Researcher: The site on UPF0102 protein DEW46_10435, a bacterial protein, sets greasy and aromatic side chains beside a stretch rich in arginine and lysine. How does a 67-residue minibinder cover the one while accommodating the charge of the other?

The target is: MLRLTSNELLHRQPSQASRDAIGRYGERAAARYLKRHGFRIVYRNFRVPAGELDLVAREGEELVFVEVKTRRRGHLRGRPMDAVDQAKQRKIVRAALAYLRLLGHPEIRFRFDVVEVWMSEEGRYPKCHLIREAFTMPADWRY

The starting binder is: NVDEKLLITVVTKHVVAVYADTMTVEEITEEINKRLKKRGVKKKVTKSTVKKALKEYREELKEEEQQ

A model of the two together, with the target as the first chain:
Amino acid sequence: MLRLTSNELLHRQPSQASRDAIGRYGERAAARYLKRHGFRIVYRNFRVPAGELDLVAREGEELVFVEVKTRRRGHLRGRPMDAVDQAKQRKIVRAALAYLRLLGHPEIRFRFDVVEVWMSEEGRYPKCHLIREAFTMPADWRY
Amino acid sequence: NVDEKLLITVVTKHVVAVYADTMTVEEITEEINKRLKKRGVKKKVTKSTVKKALKEYREELKEEEQQ
């Protein structure tokens, strides 16, 4: 095996390299899940000083900014508060506004989704849960 | 400048993703360059760049369709 398996990621001590690998695992799993559910991936890992976007996708004509939350193990599912806190939401919104500005402020509907990914045992697909419109742009922010 | 490179990438990937199934490489290239010109960007993308972006986009679709 030339790359880390999901089992190796589940058992490694937390480190920057380990967190990066877990993030990449979750992002790949989320992208696969979204494509199977009719989304198209437009951009991966968009980064600006104001923040970052894990995935930018389309569902029909709607632009969807997707935050990926990867859970290792031992978590109860369906706890949205564990997924994205308000400070992180603000960074995601800032990055999304920067993305839209780069596109030229198109007249396009957009929303913010979360994909929760539970890491799985080796040889099995991770479980994913899509939370549509997990949070919205703050009322005092303008697009 | 730094933001111009990112702008070109974002516009390219967006237009490719939207029109991959309905436009030719030539038409996609023209659309990208029209948008870039509208934004004051002097640089143009080439058909070669668009072909690579389109291939990458379609290869991601193939990889994700496999179990």

Modeller: All structures and binding effects here are computed, not measured, and may be mistaken. Initially, the binder's first helix lies across the target's Val42, Tyr43, Phe46, Tyr99, Leu102 and Leu103. Its second offers Arg39 to the target backbone, and its third pairs Glu60 and Glu64 with the target's Arg44. Each design is compared with the incumbent, the best so far.

Researcher: What about tyrosine in place of Gln67, at the binder's tip?

Modeller: It is predicted to be neutral. Glutamine has no steady partner, while tyrosine hydrogen-bonds to the target's Arg32 and rests against it, Tyr125 and Pro126. These contacts bring no evident advantage, so the starting binder stays.

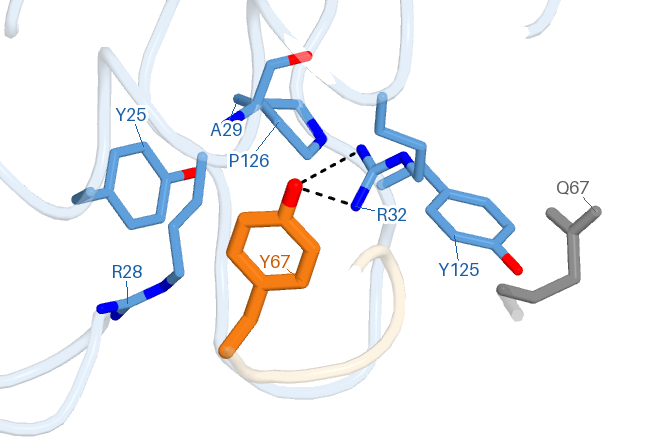
Tyrosine in place of Gln67 near target Arg32, Tyr125 and Pro126, with the old binder overlaid on the new pose (old side chain gray, new orange, target residues blue). Throughout, dashed lines are the polar contacts of just the one model drawn; the text follows the consensus of the predictions, so the two can differ.

Researcher: And threonine in place of Glu60, in the third helix?

Modeller: The prediction is neutral, and Glu60 stays. A salt bridge to the target's Arg44 gives way to contact with its Lys35, suggesting that this bridge alone is replaceable.

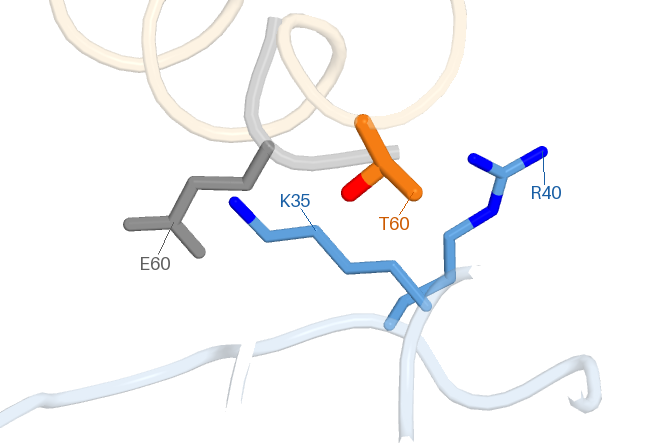
Threonine in place of Glu60 near target Lys35 and Arg40, with the old binder overlaid on the new pose.

Researcher: Tyrosine in place of Arg39, in the second helix?

Modeller: That is predicted to be deleterious. Arginine hydrogen-bonds to the backbone of target Arg101 and Leu102, whereas tyrosine only leans on Gly104. The first helix also loses several nonpolar contacts, though binder His14 gains some. Arginine's long, flexible hydrogen-bond donor probably suits that backbone better, and it stays.

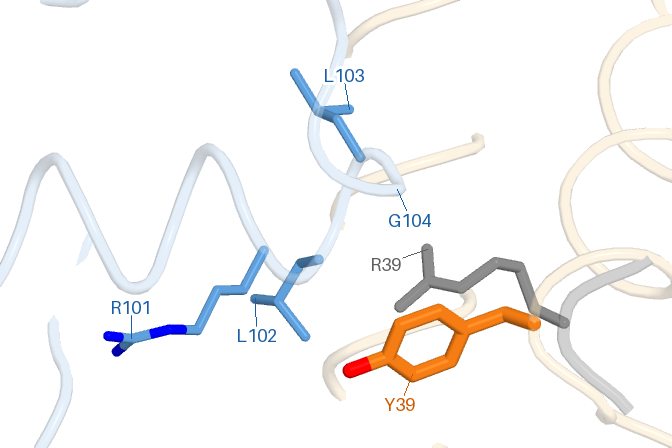
Tyrosine in place of Arg39, beside target residues Arg101 to Gly104.

Researcher: Aspartate in place of Glu60?

Modeller: This substitution is predicted to be beneficial, giving a new incumbent. Aspartate keeps the salt bridge to target Arg44 and adds both a salt bridge and a backbone hydrogen bond to Lys35. Binder Leu61 and Gln67 also meet target Arg40 and Arg32, respectively. The shorter side chain seems to position its charge to serve both partners.

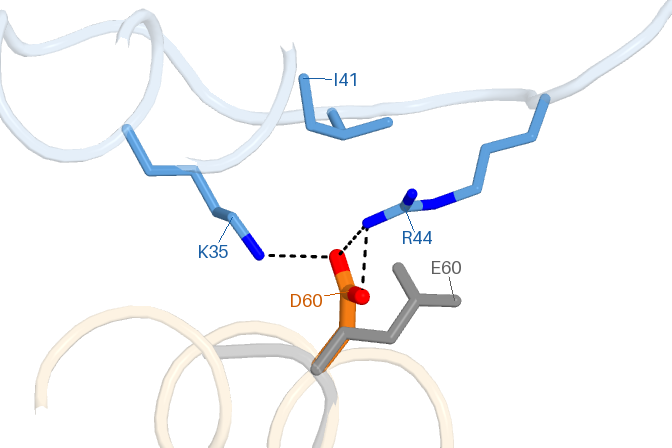
Aspartate in place of Glu60, with target Lys35, Ile41 and Arg44.

Researcher: What does tyrosine in place of His14 do in the first helix?

Modeller: Its predicted effect is neutral. Tyrosine retains histidine's contact with target Leu103, reaches Val42 and hydrogen-bonds to Arg58. However, binder Val18 and Leu61 lose side-chain contacts, perhaps offsetting the gain. The incumbent is unchanged.

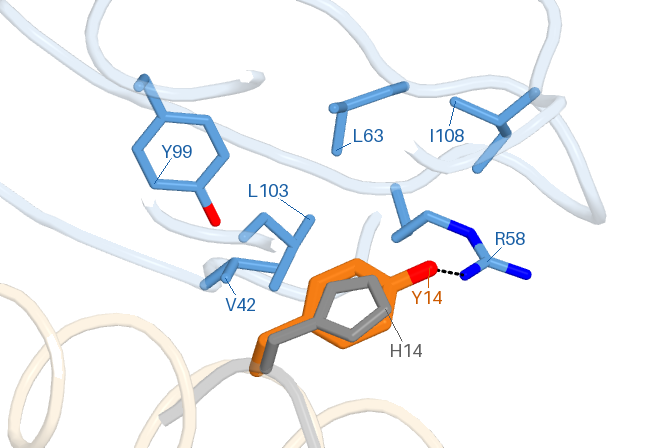
Tyrosine in place of His14, with target Val42, Arg58 and Leu103.

Researcher: Lysine in place of Glu26, in the second helix?

Modeller: The charge reversal is predicted to be neutral and is not kept. Neither residue has a steady contact with the target, which probably explains the indifference.

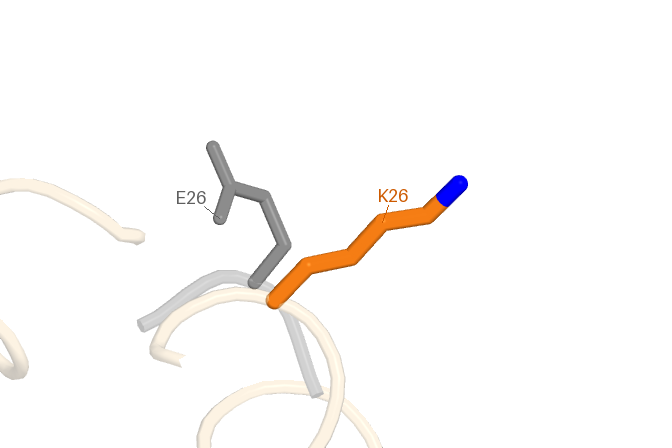
Lysine in place of Glu26, with no target residue close enough to draw.

Researcher: Take phenylalanine in place of Ala17, histidine in place of Arg39 and aspartate in place of Glu64 together.

Modeller: They are predicted to be strongly deleterious, and are dropped. Phenylalanine extends alanine's contact with target Val42 to Arg40 and Arg58, while binder Val18 loses Arg58. Histidine keeps the backbone bond to target Leu102 but not Arg101, and aspartate adds a salt bridge to the neighbouring Lys35. Crowding or poorer backbone bonding could be responsible, but no substitution is isolated.

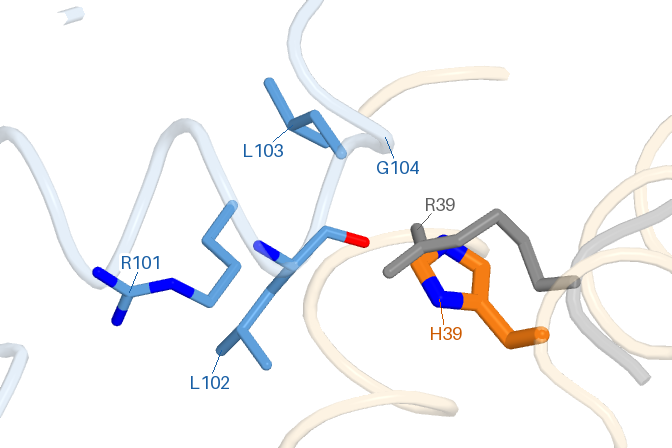
Histidine in place of Arg39, beside target residues Arg101 to Gly104.

Researcher: Leucine in place of Tyr57, in the third helix?

Modeller: Neutral is the prediction, so tyrosine remains. It only grazes target Arg40 and Ile41, whereas leucine settles against Arg40. Binder Ala17 and Asp21 also engage that arginine, but Leu61 lets go of it, so contacts seem merely redistributed.

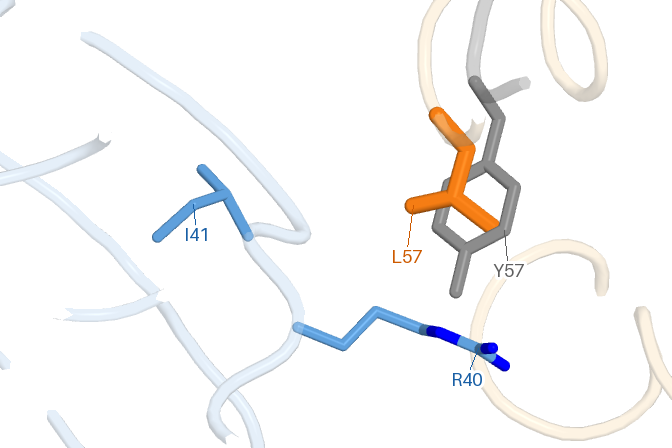
Leucine in place of Tyr57, with target Arg40 and Ile41.

Researcher: Methionine in place of Asp60?

Modeller: It is predicted to be deleterious, and aspartate stays. Methionine lies against target Arg44 but, being uncharged, forms neither salt bridge, and the backbone bond to Lys35 disappears. The first helix sheds some contacts too. Nonpolar contact appears a poor exchange for aspartate's double charge pairing.

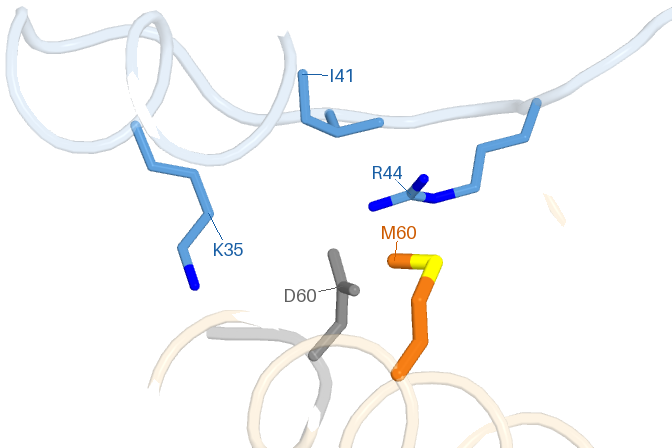
Methionine in place of Asp60, with target Lys35, Ile41 and Arg44.

Researcher: How about tyrosine in place of His14, alanine in place of Glu64 and leucine in place of Glu65?

Modeller: This design is predicted to be beneficial and becomes the incumbent. Tyrosine again adds target Val42 to Leu103. Where Glu64 touched target Lys35, alanine nestles against both Arg32 and Lys35. Leucine lies along Arg36, where Glu65 had no steady partner, and both new third-helix residues make backbone hydrogen bonds with Arg36.

Arginine and lysine have hydrocarbon stems that nonpolar groups can cover. Since tyrosine alone is predicted to be neutral, the third-helix pair may matter more, but the three could also cooperate.

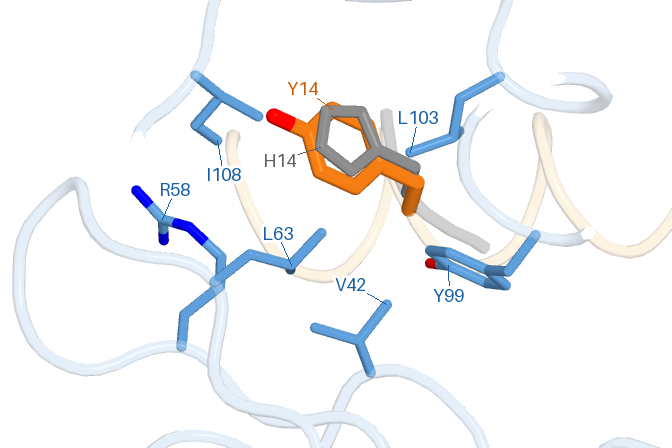
Tyrosine in place of His14, with target Val42, Tyr99 and Leu103.

Researcher: Phenylalanine in place of Leu61, in that same third helix?

Modeller: The predicted effect is deleterious, so leucine stays. It fits against target Lys35 and Arg40, while phenylalanine only brushes Lys35. Binder Asp60 loses its bridge to Lys35, and Ala64 its links to Arg32 and Arg36. The rigid ring may keep the helix from seating.

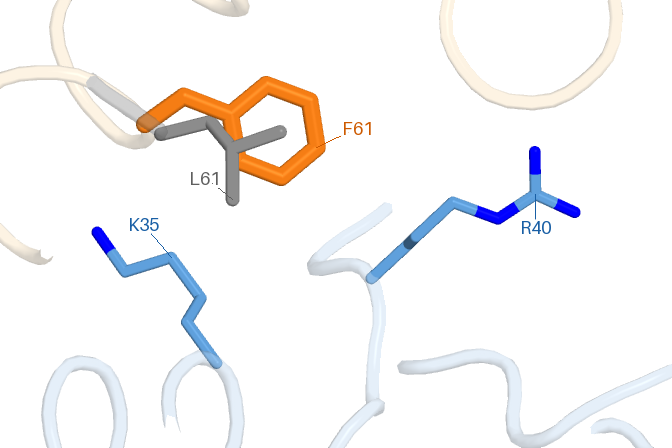
Phenylalanine in place of Leu61, with target Lys35 and Arg40.

Researcher: Threonine in place of Val18, aspartate in place of Arg39 and glutamate in place of Ala64?

Modeller: The combination is predicted to be severely deleterious and is set aside. Threonine turns valine's nonpolar contact with target Arg58 into a hydrogen bond. Aspartate cannot donate arginine's bonds to the target backbone, and glutamate loses alanine's contacts with Arg32, Lys35 and Arg36. The binder shifts, loosening more of the third helix. The blame cannot be apportioned.

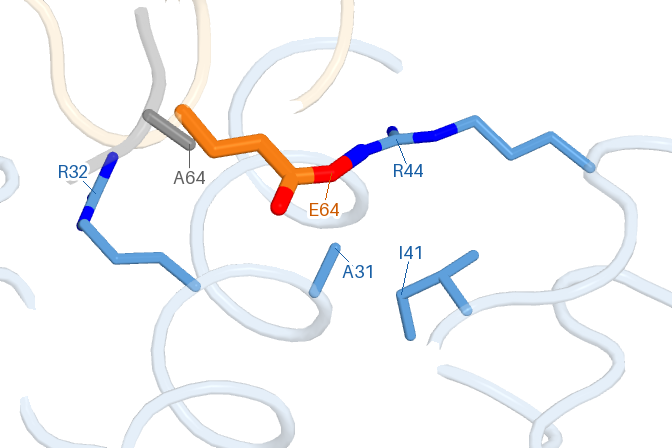
Glutamate in place of Ala64 near target Arg32 and Arg44, with the old binder overlaid on the new pose.

Researcher: Phenylalanine in place of Leu7, leucine in place of Val10 and isoleucine in place of Leu61?

Modeller: These too are predicted to be strongly deleterious, leaving the incumbent standing. Phenylalanine still meets target Leu102. Leucine keeps valine's partners Tyr43, Phe46, Tyr99 and Leu102 but loses Leu103, and isoleucine keeps Arg40 but loses Lys35. Binder Leu6 and Thr9 lose their contacts, so extra bulk may lift the first helix, though the three effects are inseparable.

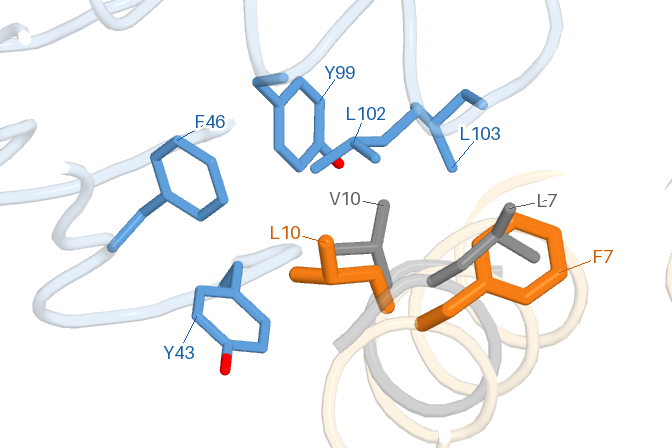
Leucine in place of Val10 and phenylalanine in place of Leu7, with target Tyr43, Phe46, Tyr99, Leu102 and Leu103.

Researcher: What of methionine in place of Asp60 in the present incumbent?

Modeller: Again it is predicted to be deleterious and is discarded. Both salt bridges, to target Lys35 and Arg44, give way to simple contact with Arg44. This time the first helix keeps its contacts, which points more directly to the lost charge pairing.

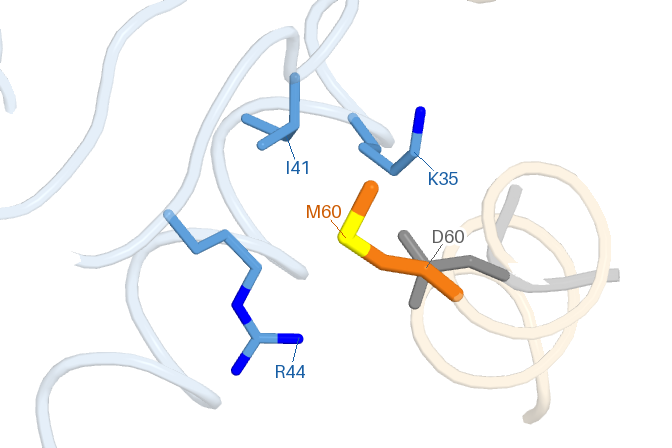
Methionine in place of Asp60, beside target Lys35 and Arg44.

Researcher: Valine in place of Leu7, serine in place of Val10 and asparagine in place of Val11?

Modeller: A large deleterious effect is predicted, and none is kept. Valine scarcely reaches target Leu102, and serine only skims the hydrophobic cluster that Val10 filled. Asparagine, replacing a marginal contact, hydrogen-bonds to the Leu102 backbone. Together they probably leave too much greasy surface uncovered.

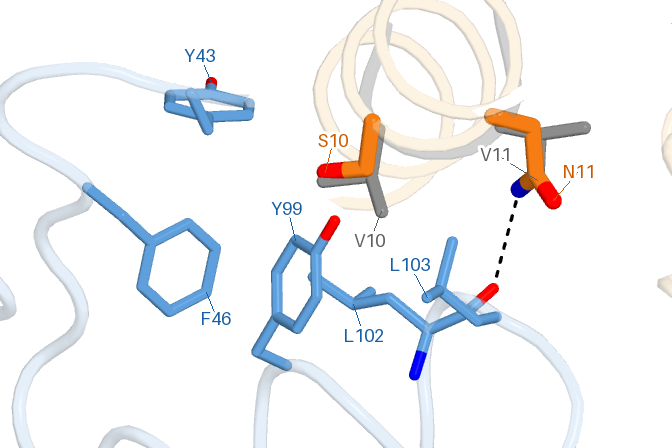
Serine in place of Val10 and asparagine in place of Val11, with target Tyr43, Phe46, Tyr99, Leu102 and Leu103.

Researcher: Alanine in place of Leu7, histidine in place of Arg39 and glutamate in place of Ala64?

Modeller: This set is predicted to be deleterious, so the incumbent holds. Alanine still touches target Leu102, but histidine lacks arginine's backbone bonds. Glutamate trades alanine's close fit for salt bridges to target Lys35 and Arg44, while binder Leu61 and Leu65 lose contact with Arg40 and Arg36. The new bridges apparently cannot offset the combined losses.

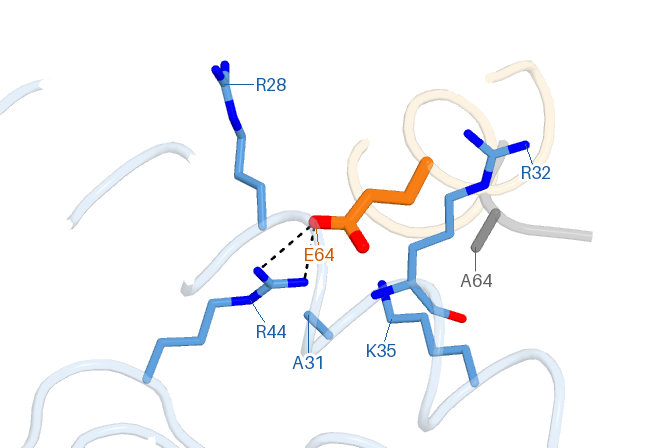
Glutamate in place of Ala64, with target Arg32, Lys35 and Arg44.

Researcher: Which design comes out best overall?

Modeller: The one carrying Tyr14, Asp60, Ala64 and Leu65. Together these are predicted to be strongly beneficial relative to the start, and the modelled interface is confident.

Its sequence is: NVDEKLLITVVTKYVVAVYADTMTVEEITEEINKRLKKRGVKKKVTKSTVKKALKEYREDLKEALQQ

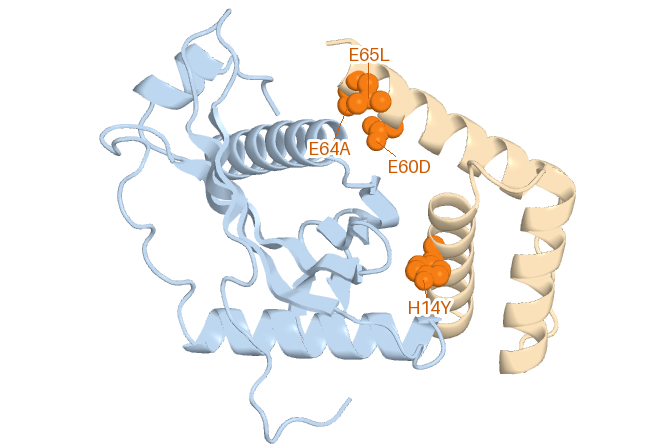
The final complex, with the target pale blue, the binder pale orange and side chains that differ from the start as orange spheres.

Researcher: So what does this target want from a binder?

Modeller: The predictions favor a snug, nonpolar first helix, with binder Val10 in the target's hydrophobic cluster, Leu6 and Leu7 against Leu102, and Tyr14 spanning Val42 and Leu103. They favor arginine at binder position 39 for bonding to the target backbone, and aspartate at 60 for pairing with target Lys35 and Arg44. Binder Leu61, Ala64 and Leu65 suit the basic stretch, apparently by covering its hydrocarbon stems.

They disfavor tyrosine at binder position 39, methionine at 60 and phenylalanine at 61. Resizing positions 7 and 10 or returning glutamate to 64 also looks best avoided, though that evidence comes only from combined substitutions.